The surface to be covered is a largely helical face of a DUF2383 domain-containing protein from Bacillota, where nonpolar side chains lie among charged and polar ones. The binder is a helical miniprotein of 63 residues. Every structure and every effect on binding described here is computed, and none is measured.

Target sequence: MNKTNTDCSVEMLNEIYQAASMGVDGSELLINKTEDCDFSDILHEYWNRYNDIKKEAASLLSQKGEVPKGARSGEKAGLWMGVQMNTLKDKTSSHMAEMLIQGCTMGIIKSEKHKKAYQHADQACYRLEDKFLALQKQQIEDMKKFLS

Starting binder: VPPRMSFYELFYLYQAALAAGDDDEAEELLDALEEQTAEEGDETIRRALEVERILFRRRRRRR

The two are predicted to dock like this:
């Protein structure tokens, strides 16, 4: 019976889809609010990279006969970030960078715990999680350059 | 040994305390997360929590 491996893979992929979806939506929102061209350019880069991960997660779910469910669940899981986005008063690149760094930090923590919790998932799931993890780490370093 | 809260439970409560603006509770939970991570030896999580601590201090300074 391969139910345990399939269940772990589907759960892991839905978590990756959720996280990537939050990255897409957060980037898009801040792109529409920033007046800093350099900051906007790097937000577009991450918007694209999160979309690629989101699409790859959806593709892997489709291969297992599943439809992504992360967008609805991800909204509840990102309560603190959602509140910050909805009440954004300080539109400086420094403040937006702080918000993004915290989101990336939370994502890194979740990714590491996913790898330990889902020990029987398909290798493609772990490779995608590592890709997302690397993206989060790079975004933190890029965003640190905008802190004042 | 008080093994009642997993890392996931502490992390969830930390996020909730941040959302509620309860900085004292959030700091206690961050301390606990850091202590548990140090005991477990997870270097990637430890480094992520260092970044979180930096942001936590910046946010508290603004208040």
């Amino acid at each position: 019976m391969n139910k345990t491996n399939t269940d772990c893979s589907v759960e892991m992929l839905n978590e990756i889809y959720q996280a990537a979806s939050m990255g897409v939506d957060g980037s898009e929102l801040l792109i529409n609010k920033t007046e800093d061209c350099d900051f906007s350019d790097i937000l577009h880069e991450y918007w694209n990279r999160y979309n690629d991960i989101k699409k790859e997660a959806a593709s892997l779910l489709s291969q297992k006969g599943e439809v992504p469910k992360g967008a609805r669940s991800g909204e509840k899981a990102g309560l603190w970030m959602g509140v910050q986005m909805n009440t954004l008063k300080d539109k400086t690149s420094s403040h937006m960078a702080e918000m993004l760094i915290q989101g990336c930090t939370m994502g890194i923590i979740k990714s590491e715990k996913h790898k330990k919790a889902y020990q029987h998932a398909d290798q493609a799931c772990y490779r995608l999680e590592d890709k997302f993890l690397a993206l989060q780490k790079q975004q933190i370093e890029d965003m640190k350059k905008f802190l004042s | 040994v008080p093994p009642r809260m997993s890392f996931y439970e502490l992390f969830y409560l930390y996020q909730a305390a941040l959302a509620a603006g309860d900085d004292d509770e959030a700091e206690e939970l961050l301390d606990a997360l850091e202590e548990q991570t140090a005991e477990e030896g997870d270097e990637t999580i430890r480094r992520a929590l260092e970044v979180e601590r930096i942001l936590f201090r910046r946010r508290r300074r603004r208040r």

Each round makes one or two replacements in the incumbent, the best design so far, and compares the result with it.

Round 1 combines Y8L in the binder's first helix with A48F in its third, and we'd expect binding to be far weaker than the incumbent's. Originally, binder Tyr8 rests against target Lys113, and binder Ala48 against target Ile108. The variant cannot be placed reliably on the target. A phenyl ring may not fit where a methyl group sat, but the two replacements cannot be judged separately.

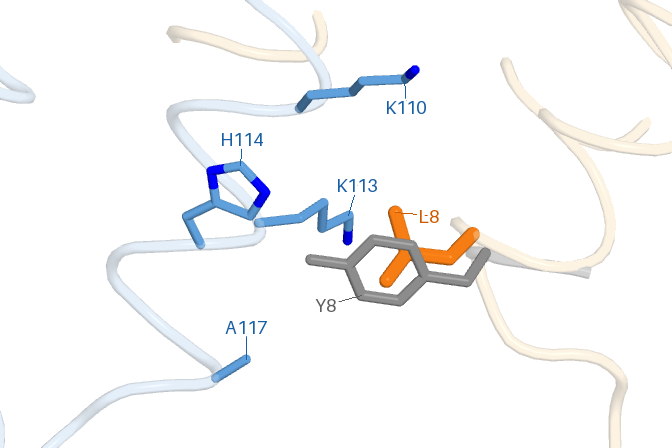
Y8L, laid onto the earlier pose near target Lys110 and Lys113, with the old side chain gray, the new one orange and target residues blue. These views use one predicted model apiece and draw its polar contacts as dashes; the description keeps to bonds found in a majority of the models.

Round 2 pairs L18F in helix 1 with E52K in helix 3. Predicted binding after these replacements is much weaker. In the incumbent, Leu18 only grazes target Trp80, Gln102 and Met106, while Glu52 packs and hydrogen-bonds with target Gln102. No dependable pose emerges for the variant. Lysine reverses the charge and cannot accept a hydrogen bond, though this round alone cannot assign blame.

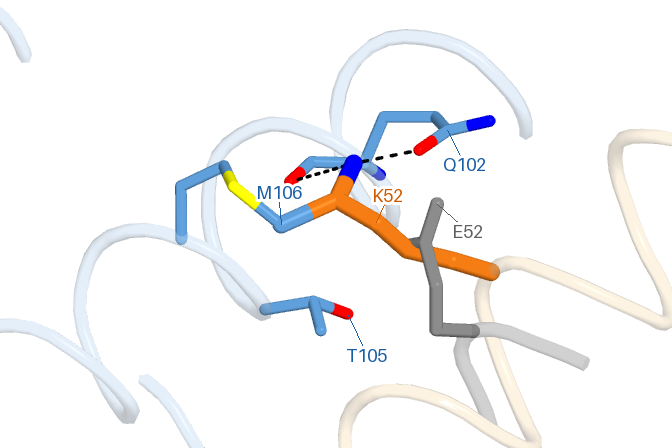
E52K beside target Gln102, Thr105 and Met106.

Round 3 tests L55F in helix 3. According to the structural model, it greatly decreases binding. The binder's Leu55 sits against target Glu98, Ile101 and Gln102, and with phenylalanine there the binding mode becomes uncertain. Both residues are hydrophobic, so the likely trouble is the size and flat shape of the ring.

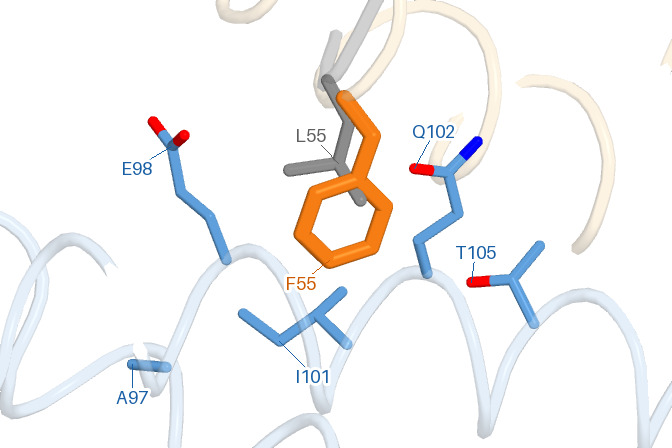
L55F, laid onto the earlier pose, with target Glu98, Ile101 and Gln102.

Round 4 brings L49K, also in helix 3: a probable impairment, and a large one. The binder's Leu49 hardly reaches target Ile109, yet the lysine variant has no trustworthy pose. So slight a contact does not explain the result; perhaps the leucine supports the binder's own fold.

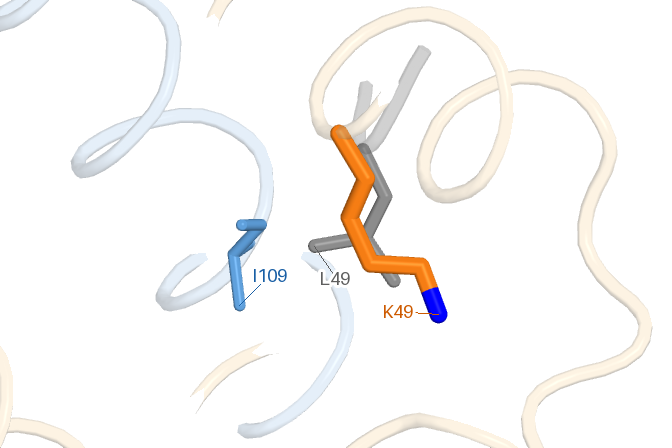
L49K near target Ile109.

Round 5 makes A19F in helix 1 and T44Y in helix 3, for which we'd expect binding far weaker than the incumbent's. Binder Ala19 just brushes target Trp80, and binder Thr44 leans on target Glu112. With aromatic rings at both sites, the model cannot settle on a complex. Either ring might crowd the interface.

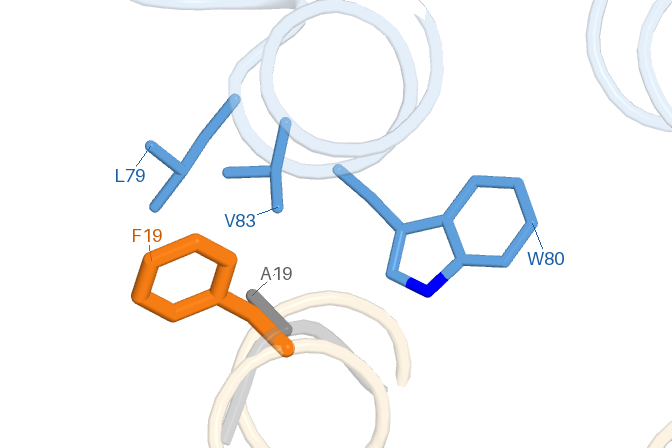
A19F, laid onto the earlier pose, with target Leu79, Trp80 and Val83.

Round 6 introduces I45R in helix 3, and computed binding afterward is much weaker. The binder's Ile45 packs against target Ile109 and Glu112, whereas the arginine variant finds no convincing placement. A nearby glutamate might seem to invite arginine, but covering Ile109 probably calls for a compact nonpolar group.

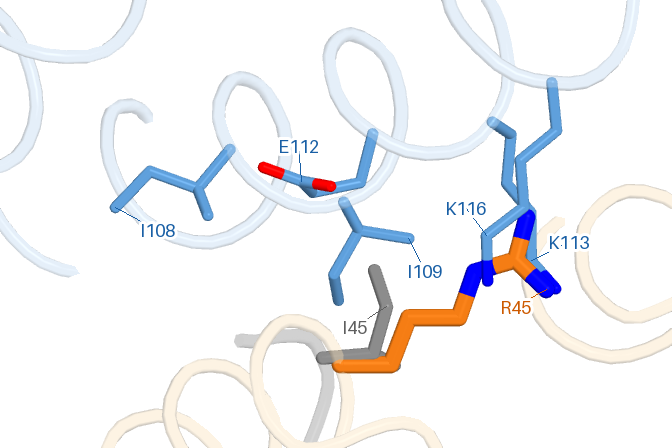
I45R, laid onto the earlier pose, with target Ile109, Glu112, Lys113 and Lys116.

Round 7 takes L18F by itself. According to the model, it greatly increases binding. Where leucine scarcely met the target, the binder's Phe18 lies against target Glu98 and Gln102, plausibly because the broader ring spans a gap. Elsewhere in helix 1, Tyr8 gains contact with target Ile109, Phe11 with target Thr105, and Tyr12 with target Met106, although binder Arg62 loses its salt bridge to target Glu98.

This variant becomes the incumbent. It differs from the round 2 variant only at position 52, which points to E52K as the cause of that predicted loss.

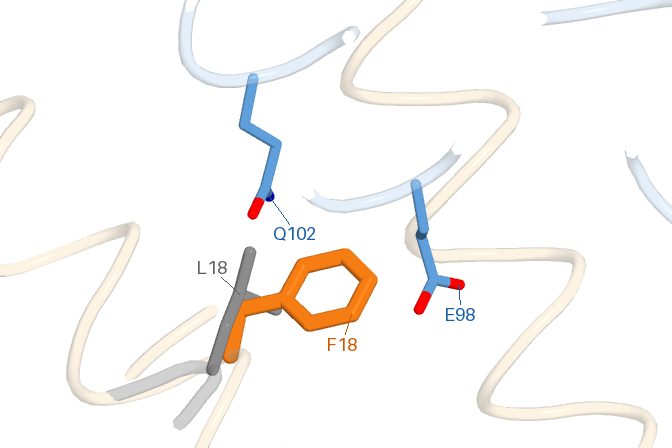
L18F with target Glu98 and Gln102, the old binder laid onto the new pose.

Round 8 combines A48L and L55D in helix 3: probably a severe impairment. In the incumbent, Ala48 touches target Ile108, and Leu55 lies against target Glu98, Ile101 and Leu147. The variant's pose is unresolved. Aspartate would bring a negative charge to a partly greasy site beside a glutamate, and leucine may overfill the alanine's space. Either could suffice.

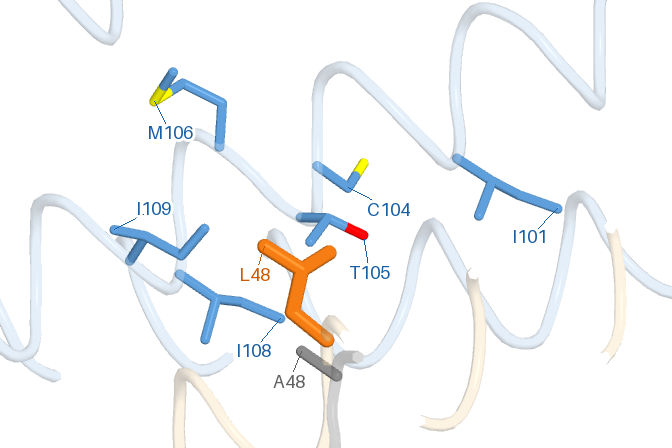
A48L, laid onto the earlier pose, with target Thr105, Ile108 and Ile109.

Round 9 joins Y14F in helix 1 to E52I in helix 3, and we'd expect binding to be weaker than the incumbent's. Binder position 14 goes from grazing target Gln102 to having no consistent contact. Binder Ile52 still packs against target Gln102 and Thr105, but cannot make glutamate's hydrogen bonds to them. The binder's Arg58 also loses its bonds to target Ser94 and Glu98, and its Phe18 leaves Glu98. Lost polar pairing is a plausible cause, though Y14F may contribute.

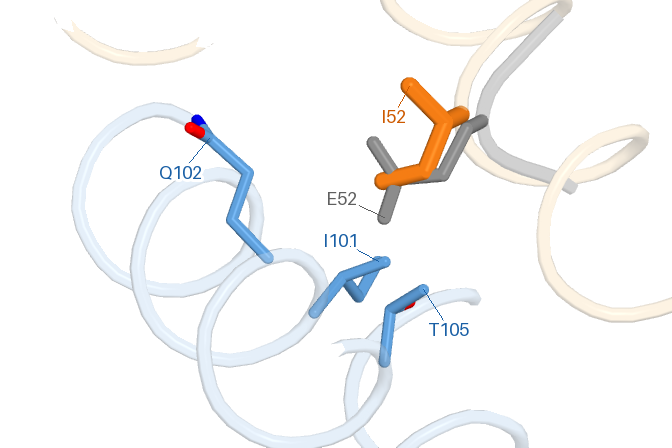
E52I with target Ile101, Gln102 and Thr105.

Round 10 applies L55F and R62N, the latter near the binder's C-terminus. Modelled binding after the pair is far weaker. The incumbent's Leu55 fits against target Glu98, Ile101 and Leu147, while its Arg62 only skims target Ser148. The variant yields no reliable complex. Since L55F alone had this effect in round 3, the ring is the stronger suspect.

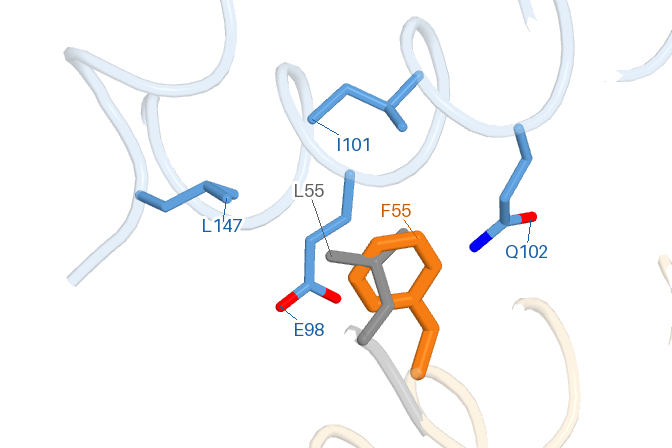
L55F with target Glu98, Ile101, Gln102 and Leu147.

Round 11 makes Y8R in helix 1 and R58L in helix 3. According to the model, they decrease binding. Binder Tyr8 spreads across target Met106, Ile109, Lys110 and Lys113; arginine keeps only Lys110, placing positive charge beside positive charge. Binder Leu58 still touches target Leu147 but gives up arginine's hydrogen bond to target Ser94 and salt bridge to target Glu98. Binder Arg62 regains Glu98, while binder Glu52 loses its hydrogen bond to target Gln102. Both replacements look electrostatically costly, in unknown proportions.

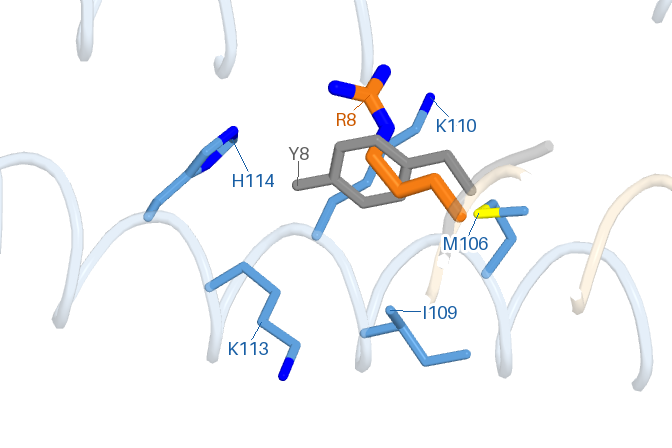
Y8R with target Met106, Ile109, Lys110 and Lys113.

Round 12 tries F18H in helix 1: a probable impairment of large size. The binder's phenylalanine packs on target Glu98 and Gln102, which histidine hardly reaches. Helix 3 also loses polar links, from Glu52 to target Gln102, Arg58 to target Ser94, and Arg59 to target Glu98. With the leucine result, this suggests that the site prefers a large nonpolar ring, even though its neighbors are polar.

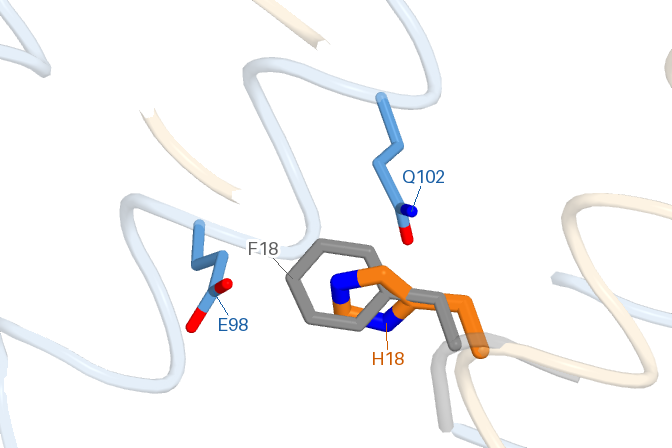
F18H with target Glu98 and Gln102.

Round 13 pairs I45M with L55I in helix 3, and we'd expect weaker binding than the incumbent's. Binder Met45 keeps target Ile109 and trades Glu112 for Ile108. Binder Ile55 keeps target Glu98 and Ile101 but misses Leu147. Helix 3 gains contacts elsewhere, yet in helix 1 Phe7 and Tyr8 come away from target Lys113, and Gln15 from target Trp80. Even conservative changes of shape may shift how the binder sits.

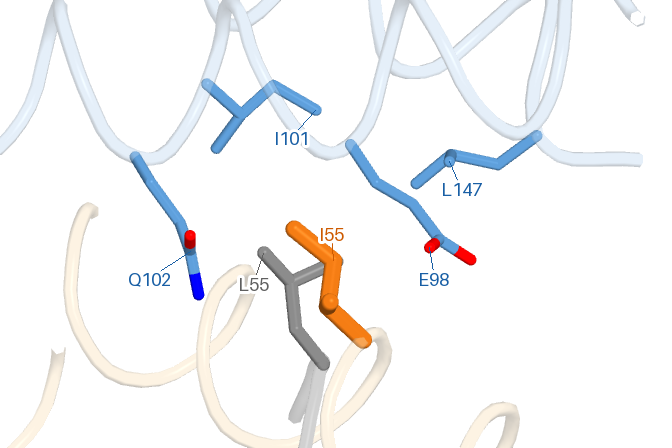
L55I with target Glu98, Ile101, Gln102 and Leu147.

Round 14 combines T44N and R59L in helix 3. Predicted binding after these replacements is stronger. Binder Thr44 only packed against target Glu112; asparagine, whose amide can both donate and accept, adds hydrogen bonds to target Glu112 and Lys137. Binder Leu59 has no stable target contact, so arginine's salt bridge to target Glu98 goes, but binder Arg62 picks one up. The binder's Ala48 moves from target Ile108 to Thr105, and its Phe18 leaves target Glu98.

The new hydrogen bonds are an appealing explanation, although neither replacement is tested alone. Both pass into the new incumbent.

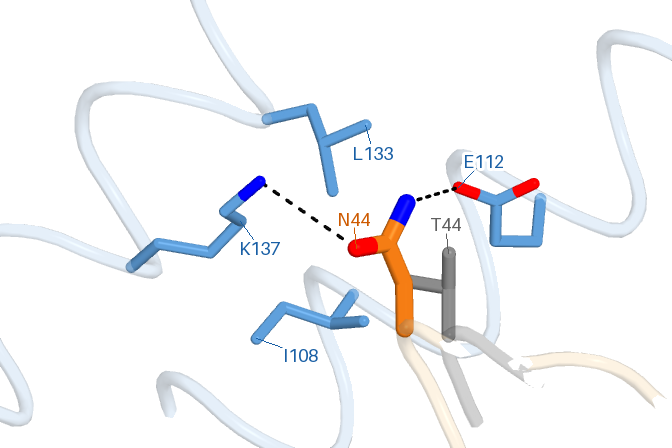
T44N with target Ile108, Glu112, Leu133 and Lys137.

Round 15 makes V51I and E52Q in helix 3. According to the model, they sharply decrease binding. Binder Val51 touches target Ile101, Ile140 and Lys144, while the larger isoleucine retains only Ile140. Binder Gln52 preserves glutamate's packing on target Gln102 and Thr105 and its hydrogen bond to Thr105. Among other losses, binder Asn44 no longer bonds to target Lys137. The contacts suggest a poor fit at 51, but the missing charge at 52 could matter too.

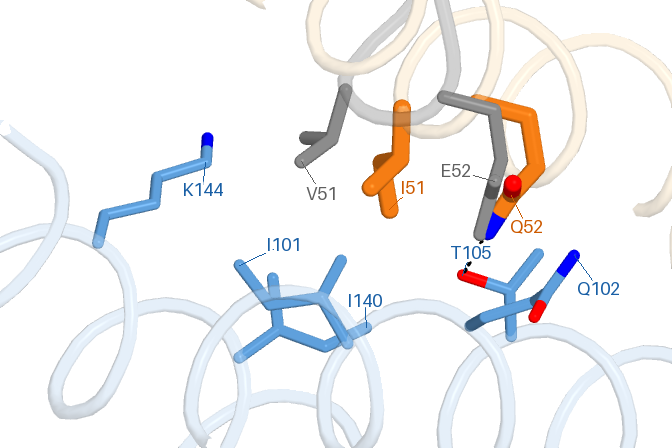
E52Q and V51I with target Ile101, Gln102, Thr105, Ile140 and Lys144.

Round 16 brings F7Y and Y8E in helix 1: a probable improvement. Binder Tyr7 keeps phenylalanine's contact with target Ile109 but not with Lys113. Binder Tyr8 packed on target Ile109, Lys110 and Lys113; glutamate packs on Met106 and Lys110 and forms salt bridges with both lysines. Binder Glu40 loses its own bridge to Lys113, and binder Asp42 is no longer close to the like charge of target Glu112.

Charge complementarity would fit both this result and the weaker prediction with Arg8, though F7Y may share the credit. Both replacements are kept.

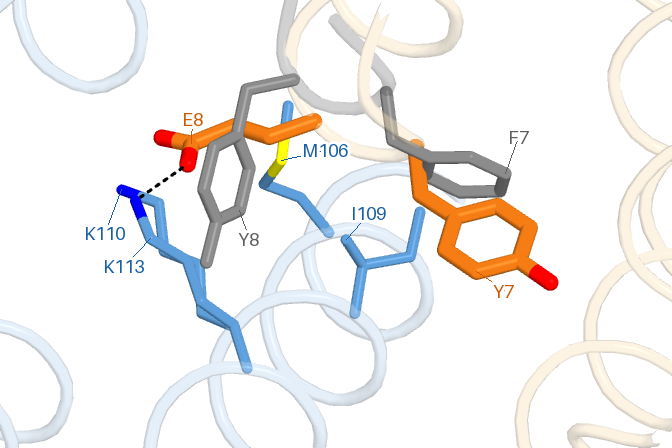
Y8E and F7Y with target Met106, Ile109, Lys110 and Lys113.

This design, carrying F7Y, Y8E, L18F, T44N and R59L, is the best overall. It has a confidently modelled interface and is predicted to bind far more strongly than the starting binder.

Final binder: VPPRMSYEELFYLYQAAFAAGDDDEAEELLDALEEQTAEEGDENIRRALEVERILFRRLRRRR

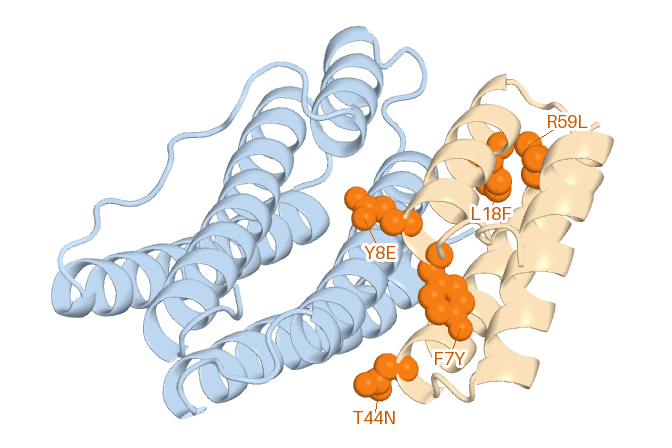
The whole final complex, with the target pale blue, the binder pale orange, and side chains that differ from the start as orange spheres.

What the predictions favor on this target is a closely fitted nonpolar center bordered by matched polar groups. Binder helix 1 supplies aromatic cover: Tyr7 on target Ile109, Phe11 across target Gln102, Thr105, Met106 and Ile109, and Tyr12 by target Trp80. Phe18 against target Gln102 is the only gain traced to a single replacement. In helix 3, the predictions favor keeping Ile45, Ala48, Val51 and Leu55, compact side chains that together meet target Ile101, Thr105, Ile109, Ile140 and Leu147, along with Leu49.

Around that center, the favored binder offers an acid at 8 to target Lys110 and Lys113, Asp42 to target Lys116, and an amide at 44 to target Glu112 and Lys137. It keeps Glu52 against target Gln102 and Thr105, and Arg58 and Arg62 against target Glu98.

The clearest things to avoid in the binder are positive charge at 45, 49 or 52, phenylalanine at 55, and histidine at 18. On the weaker evidence of paired replacements, the predictions also discourage extra bulk at 48 or 51, arginine at 8, aspartate at 55, and giving up Glu52 or Arg58.